Side-chain swaps in a minibinder against a Bacillota cyclophilin-like domain-containing protein

Target sequence: MSEIKITIRGREFKARLNHCAAAQALCYQMPMTVVMDELNGNEKYCYLKENLPTRSVYPNTIAAGDLMLFGGSCLVLFYKSFTTAYDYTVLGAIENPEGLAEAVGSGPVEVEFAVVSE

Starting binder, 90 residues: LQAQIHQLEKMAQLLEKAKRQSSEGEPLSEGLRRDLREALERSLESPAIPEFLKEEYAQQIAKARTYEDFSALEEQIEQAIEEARRELAQ

The predicted pose of the binder on its target:
């Protein structure tokens, strides 16, 4: 697993990415800063410039901090836990999502993604 | 606008799943019907849709049972959103 840092309004969250083609491709785009938009009061999303390799599965449950790919290019950061009806490519998750919902807020938010240097 | 597009793409995924599992004219499983109703109701939250249409669509969503019912509703809701946007742009 690759460790990454997600920074939102000056707050840092550590996340681990899975060993999959999509997660590796996403890491190649890091460091990156994107504006993520709100949907449904439980997710922030943005569309990447290029499609990533997908392996969509039905995860059934979402946990706050989960990082997913919807379709080919929609990067999704969930900040609440709930049962989903949708399929996603699982990318990884924030290790400790405490404070994440407050950091992302209710509207569009700038999110920085960076690979943790060793 | 971007949120409405993302919501419509999520609805399209559910419809594709329903189509693969459907037999023509037969009711979808309870789980798929629940998921499709919830997704359509989210699309109805669009401010682009007039309130009187929201009430009409909500009644139709509650009665929908087959892939064909849900597919038709998705098309109607999508068209209503598009018509509203076109009028605002002019």

The site on this cyclophilin-like protein comprises strand residues E38, L39, E43, Y45, Y47, F70, C74 and V76 and loop residues N40, Y58, T83, A85, Y86, D87 and Y88. The starting binder meets it mainly through helix 1, with some contact from helix 2. All structures and binding effects here are computed rather than measured. Every swap is in the binder, and each candidate is built from and compared with the current lead, initially the starting design.

1. K17G removes a helix 1 lysine that forms a salt bridge with target D87 and a hydrogen bond to the backbone of target A85. Predicted affinity falls sharply, and the swap is dropped. The binder cannot be placed reliably, perhaps because glycine both forfeits these interactions and destabilizes helices.

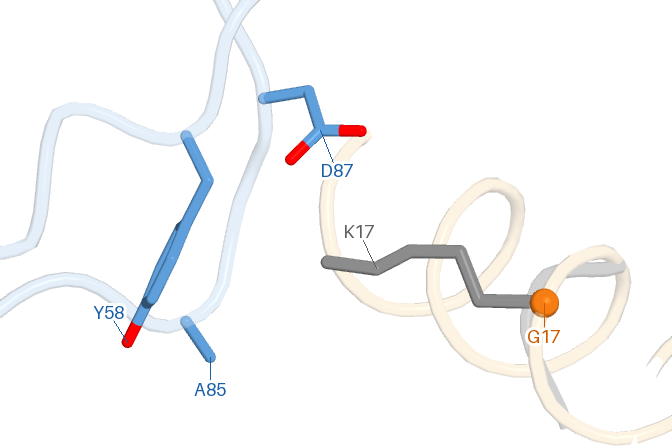
K17G laid onto the earlier pose near target Y58, A85 and D87, with the old side chain gray, the new one orange and target residues blue. Throughout, dashed lines are the polar contacts of just the one model drawn; the text goes by what most predictions agree on, which may be fewer bonds.

2. Q13H replaces a helix 1 glutamine that rests against target F70 and D87 and hydrogen-bonds to the D87 backbone. The result is a large predicted loss, so Q13 stays. No dependable binding mode emerges; a rigid imidazole may be unable to reproduce the amide's backbone bond.

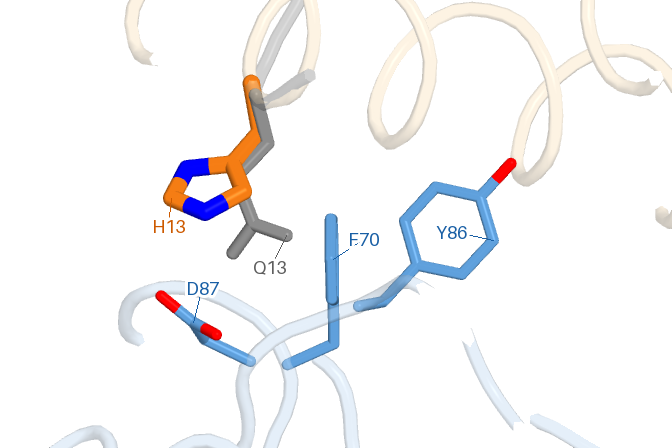
Q13H superimposed on the earlier pose, with target F70, Y86 and D87.

3. H6F changes a helix 1 histidine that lies against target L39, Y45, F70 and C74 and hydrogen-bonds to E43. The swap is expected to enhance affinity, and this candidate becomes the current lead. F6 gives up the hydrogen bond but keeps the packing and extends it to target Y47 and V76. This largely nonpolar patch probably suits a hydrophobic side chain better.

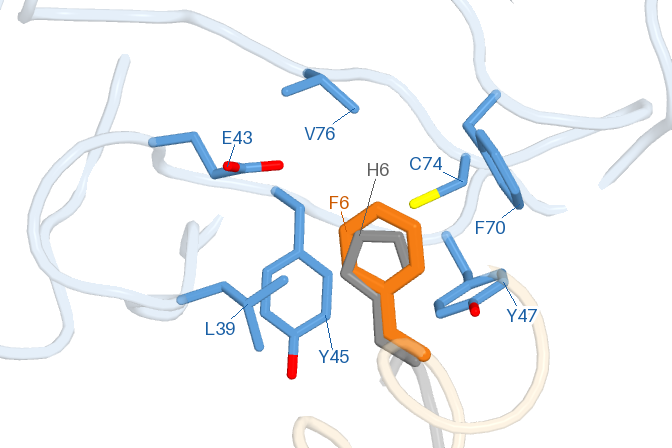
H6F among target L39, E43, Y45, Y47, F70, C74 and V76.

4. Q59R alters a helix 3 residue with no persistent target contact. Predicted affinity is essentially unchanged, and Q59 is retained. The arginine also stays clear of the target, which likely explains the result, although binder Q2 gains a backbone hydrogen bond to target Y45.

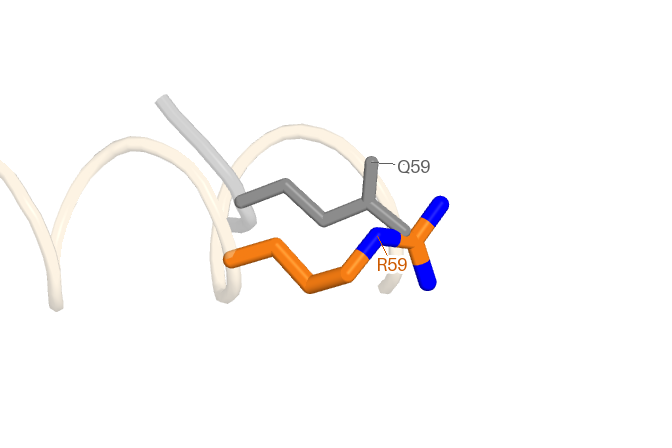
Q59R, with no target residue near enough to draw.

5. F6V shrinks the side chain that contacts target L39, Y45, Y47, F70, C74 and V76. The candidate roughly matches the current lead in silico and is not adopted. V6 reaches only L39 and Y45, but binder Q7 now meets target L39 and binder K10 hydrogen-bonds to target Y88, possibly compensating.

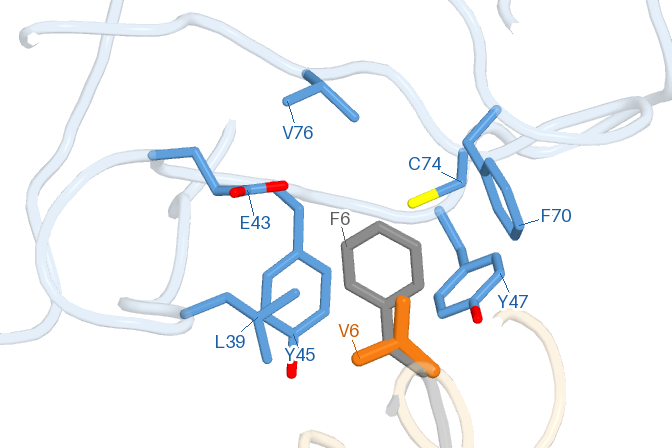
F6V with target L39, Y45, Y47, F70, C74 and V76.

6. K10R exchanges a helix 1 lysine that lies along target L39, F70 and Y86 and forms a salt bridge with E43. The swap is expected to hurt severely and is discarded. The modelled placement is uncertain. Since the charge is preserved, the bulkier guanidinium group may be a poor fit here.

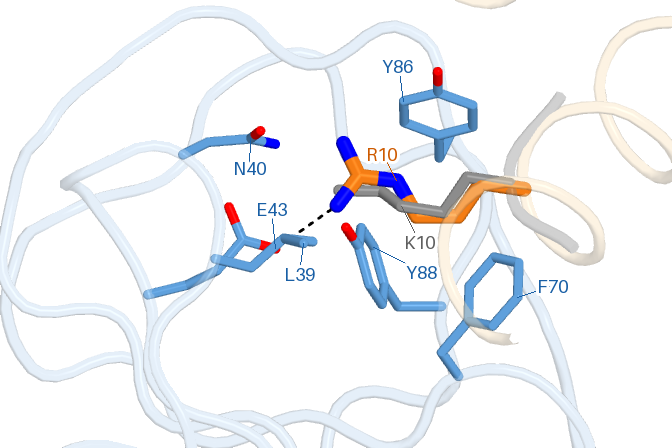
K10R beside target L39, N40, E43, F70, Y86 and Y88.

7. F6L, Q13F and K17R together alter the ring on the target's nonpolar patch, the glutamine at target F70 and D87, and the lysine at target A85 and D87. Predicted affinity falls steeply, and the current lead stands. No trustworthy complex results. Phenylalanine cannot supply the hydrogen bond of Q13, but the effects of the swaps cannot be separated.

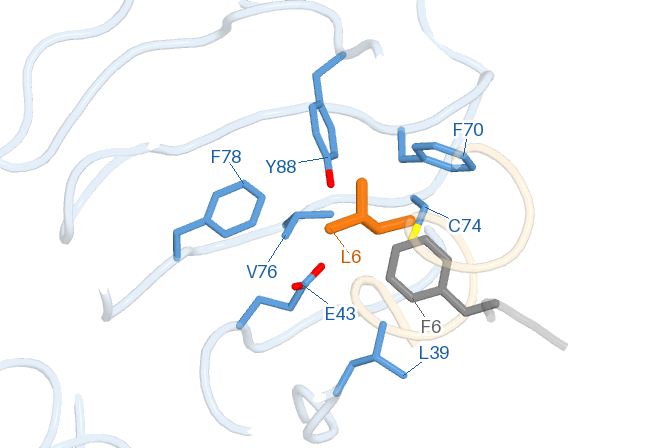
F6L laid onto the earlier pose, with target L39, F70, C74 and V76 among the residues drawn.

8. E9I, L14Q and K17N all fall on helix 1, where E9 hydrogen-bonds to target Y47, L14 contacts target A85 and Y86, and K17 engages target A85 and D87. The candidate underperforms badly in silico and is set aside. Its contacts are unresolved; lost polar bonds and a less hydrophobic position 14 could each contribute.

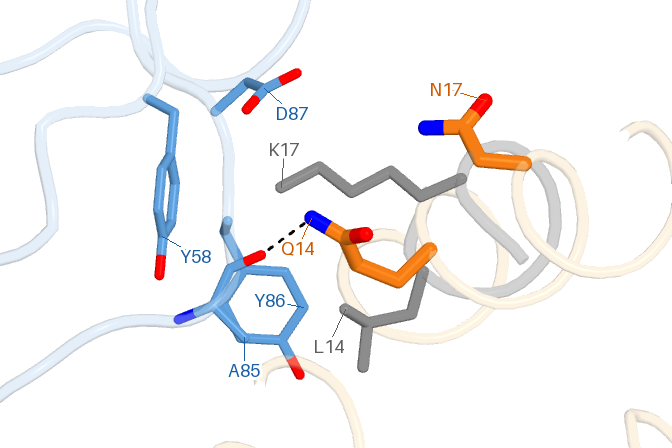
K17N and L14Q near target Y58, A85, Y86 and D87.

9. Q7F, L14Y and D35L change a helix 1 glutamine that grazes target L39, N40 and Y86, the leucine at target A85 and Y86, and a helix 2 aspartate against target A85. A large predicted loss follows, and none is kept. The binder has no well-defined placement, so crowding of the target loop by the added rings is only a conjecture.

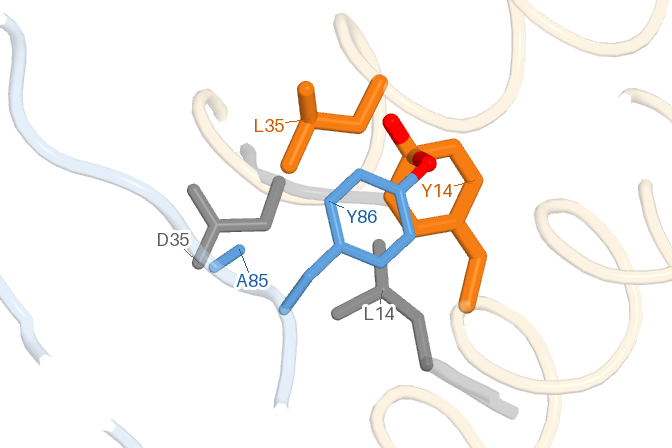
L14Y and D35L next to target A85 and Y86.

10. K10R, K17R and D35E preserve charge while lengthening the side chains that meet target E43, D87 and A85, respectively. The combination is expected to reduce affinity greatly and is rejected. No reliable contacts can be assigned, but K10R was damaging alone in candidate 6 and may suffice to explain this.

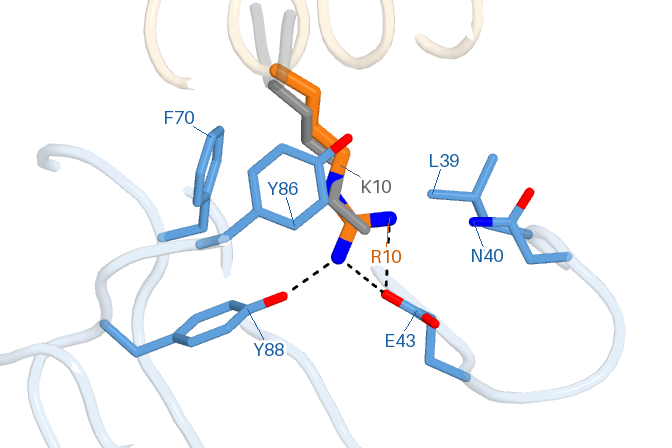
K10R surrounded by target L39, N40, E43, F70, Y86 and Y88.

11. E9W replaces the glutamate that hydrogen-bonds to target Y47. Predicted affinity falls, and E9 remains. The tryptophan only brushes target Y47 and F70, and binder F6 loses contact with Y47, although binder Q2 gains a backbone hydrogen bond to target Y45. The indole apparently packs too loosely to repay the lost polar bond.

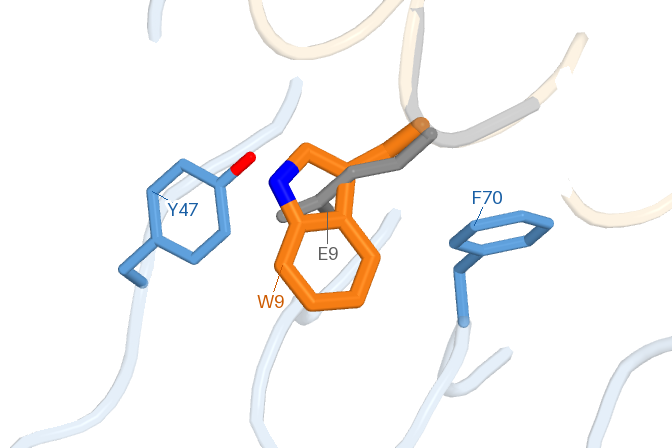
E9W with target Y47 and F70.

12. F6Y, L14H and A84L modify the ring on the nonpolar patch, the leucine at target A85 and Y86, and a helix 4 alanine outside the interface. The candidate outperforms the current lead in silico and replaces it, carrying all three swaps. Y6 covers the patch except V76 and hydrogen-bonds to target E43, while H14 keeps the leucine's partners. Binder S43 and S46 gain hydrogen bonds to target Y86 and N40, respectively. Binder K17 loses its bond to target A85, and binder D35 and R42 stop packing against target A85 and N40. The new hydrogen bonds may outweigh these losses, but no single swap can be credited.

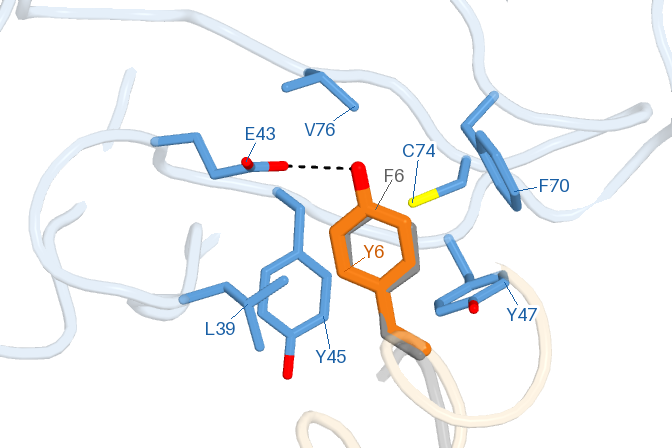
F6Y among target L39, E43, Y45, Y47, F70, C74 and V76.

13. Y6F and H14L revert the tyrosine bonded to target E43 and the histidine at target A85 and Y86, while R42K changes a helix 2 arginine that now lacks lasting target contact. The predicted gain is large, making this the current lead. F6 regains target V76 but leaves E43 and Y47, L14 contacts A85 and Y86, and K42 just reaches target T83. Binder K17 recovers its bond to the target A85 backbone. Only R42K and A84L distinguish this design from candidate 3, and their scant contacts do not explain the size of the gain.

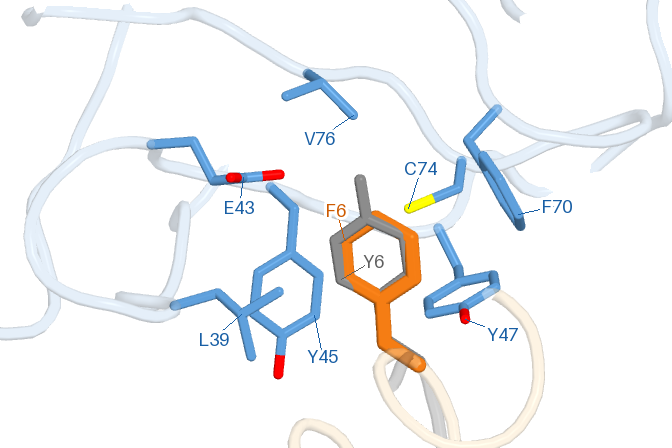
Y6F with target L39, E43, Y45, Y47, F70, C74 and V76.

14. F6R, L14N and K42A replace the ring on the nonpolar patch, the leucine at target A85 and Y86, and the lysine skimming target T83. Together they are expected to hurt substantially and are not retained. R6 forms a salt bridge with target E43 but misses V76, N14 touches only Y86, and A42 makes no lasting contact. Binder K17 loses its bond to target A85. The new ion pair plausibly fails to offset poorer hydrophobic packing.

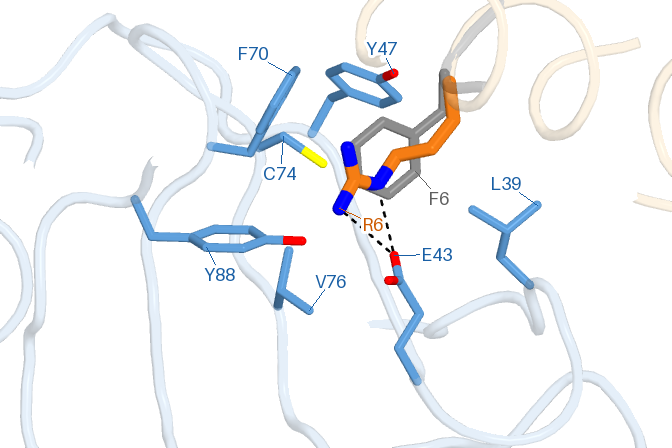
F6R near target L39, E43, Y47, F70, C74, V76 and Y88.

15. Q2E, A3E and S43A affect a helix 1 glutamine against target Y45 and Y47, its neighbor with a backbone hydrogen bond to Y45, and the helix 2 serine bonded to target Y86. Predicted affinity falls far below that of the current lead, which is kept. E2 only grazes Y45, E3 retains the backbone bond, and A43 disengages. Binder F6 and K17 lose packing with target V76 and D87, and binder S46 loses its bond to target N40, though binder D35 and K42 now meet target A85 and N40. Lost contacts, and perhaps added negative charge near target D37 and E38, may be responsible.

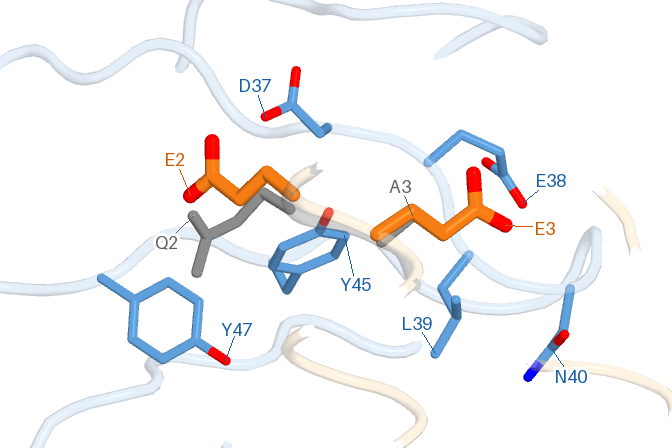
A3E and Q2E beside target D37, E38, L39, N40, Y45 and Y47.

16. Q2N, K10R and R20K change the glutamine at target Y45 and Y47, the lysine paired with target E43, and a helix 1 arginine without regular target contact. The candidate underperforms by a wide margin in silico and is dropped. N2 scarcely reaches Y45, and K20 stays unengaged. R10 keeps the salt bridge and bonds to target Y88 but leaves L39. Binder Q7 trades its bond to target Y86 for contact with L39, binder F6 loses target V76, and binder K17 loses its bond to target A85. Arginine may shift the helix, with the shorter residue 2 possibly adding to the cost.

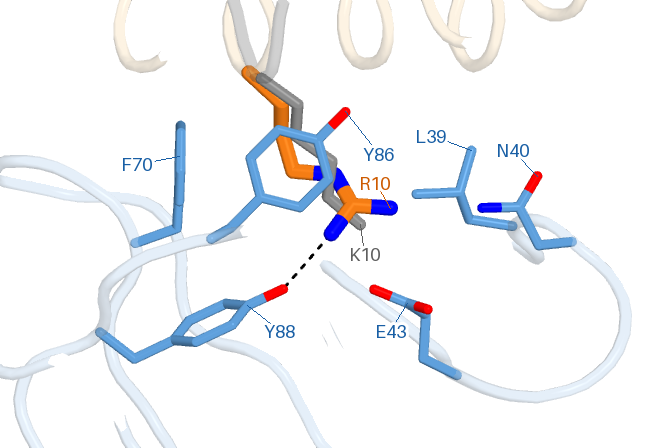
K10R with target L39, N40, E43, F70, Y86 and Y88.

17. A3D, E9R and K10R replace the residues that bond to target Y45, Y47 and E43, respectively. The outcome is a large predicted loss, leaving the current lead unchanged. The complex is too uncertain to interpret. K10R is again a suspect, though the altered charges at positions 3 and 9 could also matter.

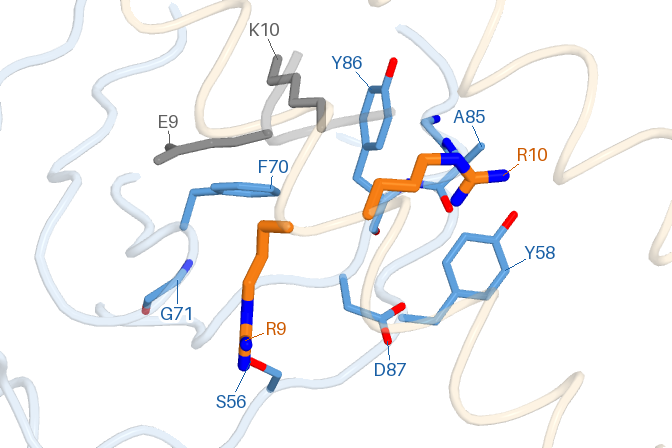
K10R and E9R laid onto the earlier pose, with target residues including Y58, F70, Y86 and D87.

The best design overall is candidate 13, which carries H6F, R42K and A84L. It far outperforms the starting binder in silico, and its interface is predicted with confidence.

Final sequence: LQAQIFQLEKMAQLLEKAKRQSSEGEPLSEGLRRDLREALEKSLESPAIPEFLKEEYAQQIAKARTYEDFSALEEQIEQAIEELRRELAQ

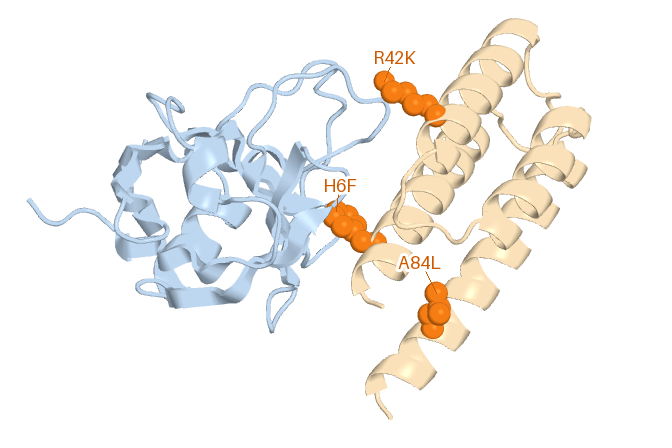
The final complex, with the target pale blue, the binder pale orange and side chains that differ from the start as orange spheres.

The predictions favor an interface carried by binder helix 1. Position 6 suits a hydrophobic side chain against target L39, Y45, F70, C74 and V76: phenylalanine serves well, valine does about as well, and tyrosine appears tolerated. They favor lysine at 10 for target E43, glutamine at 13 for the target D87 backbone, lysine at 17 for target A85 and D87, and glutamate at 9 for target Y47. Binder Q2 and L14 add packing against target tyrosines, and binder Q7, S43 and S46 add hydrogen bonds around target N40 and Y86, though none of these is tested alone. The predictions argue against arginine at 10, histidine at 13, glycine at 17 and tryptophan at 9, and, less certainly, against arginine at 6 or acidic residues at 2 and 3.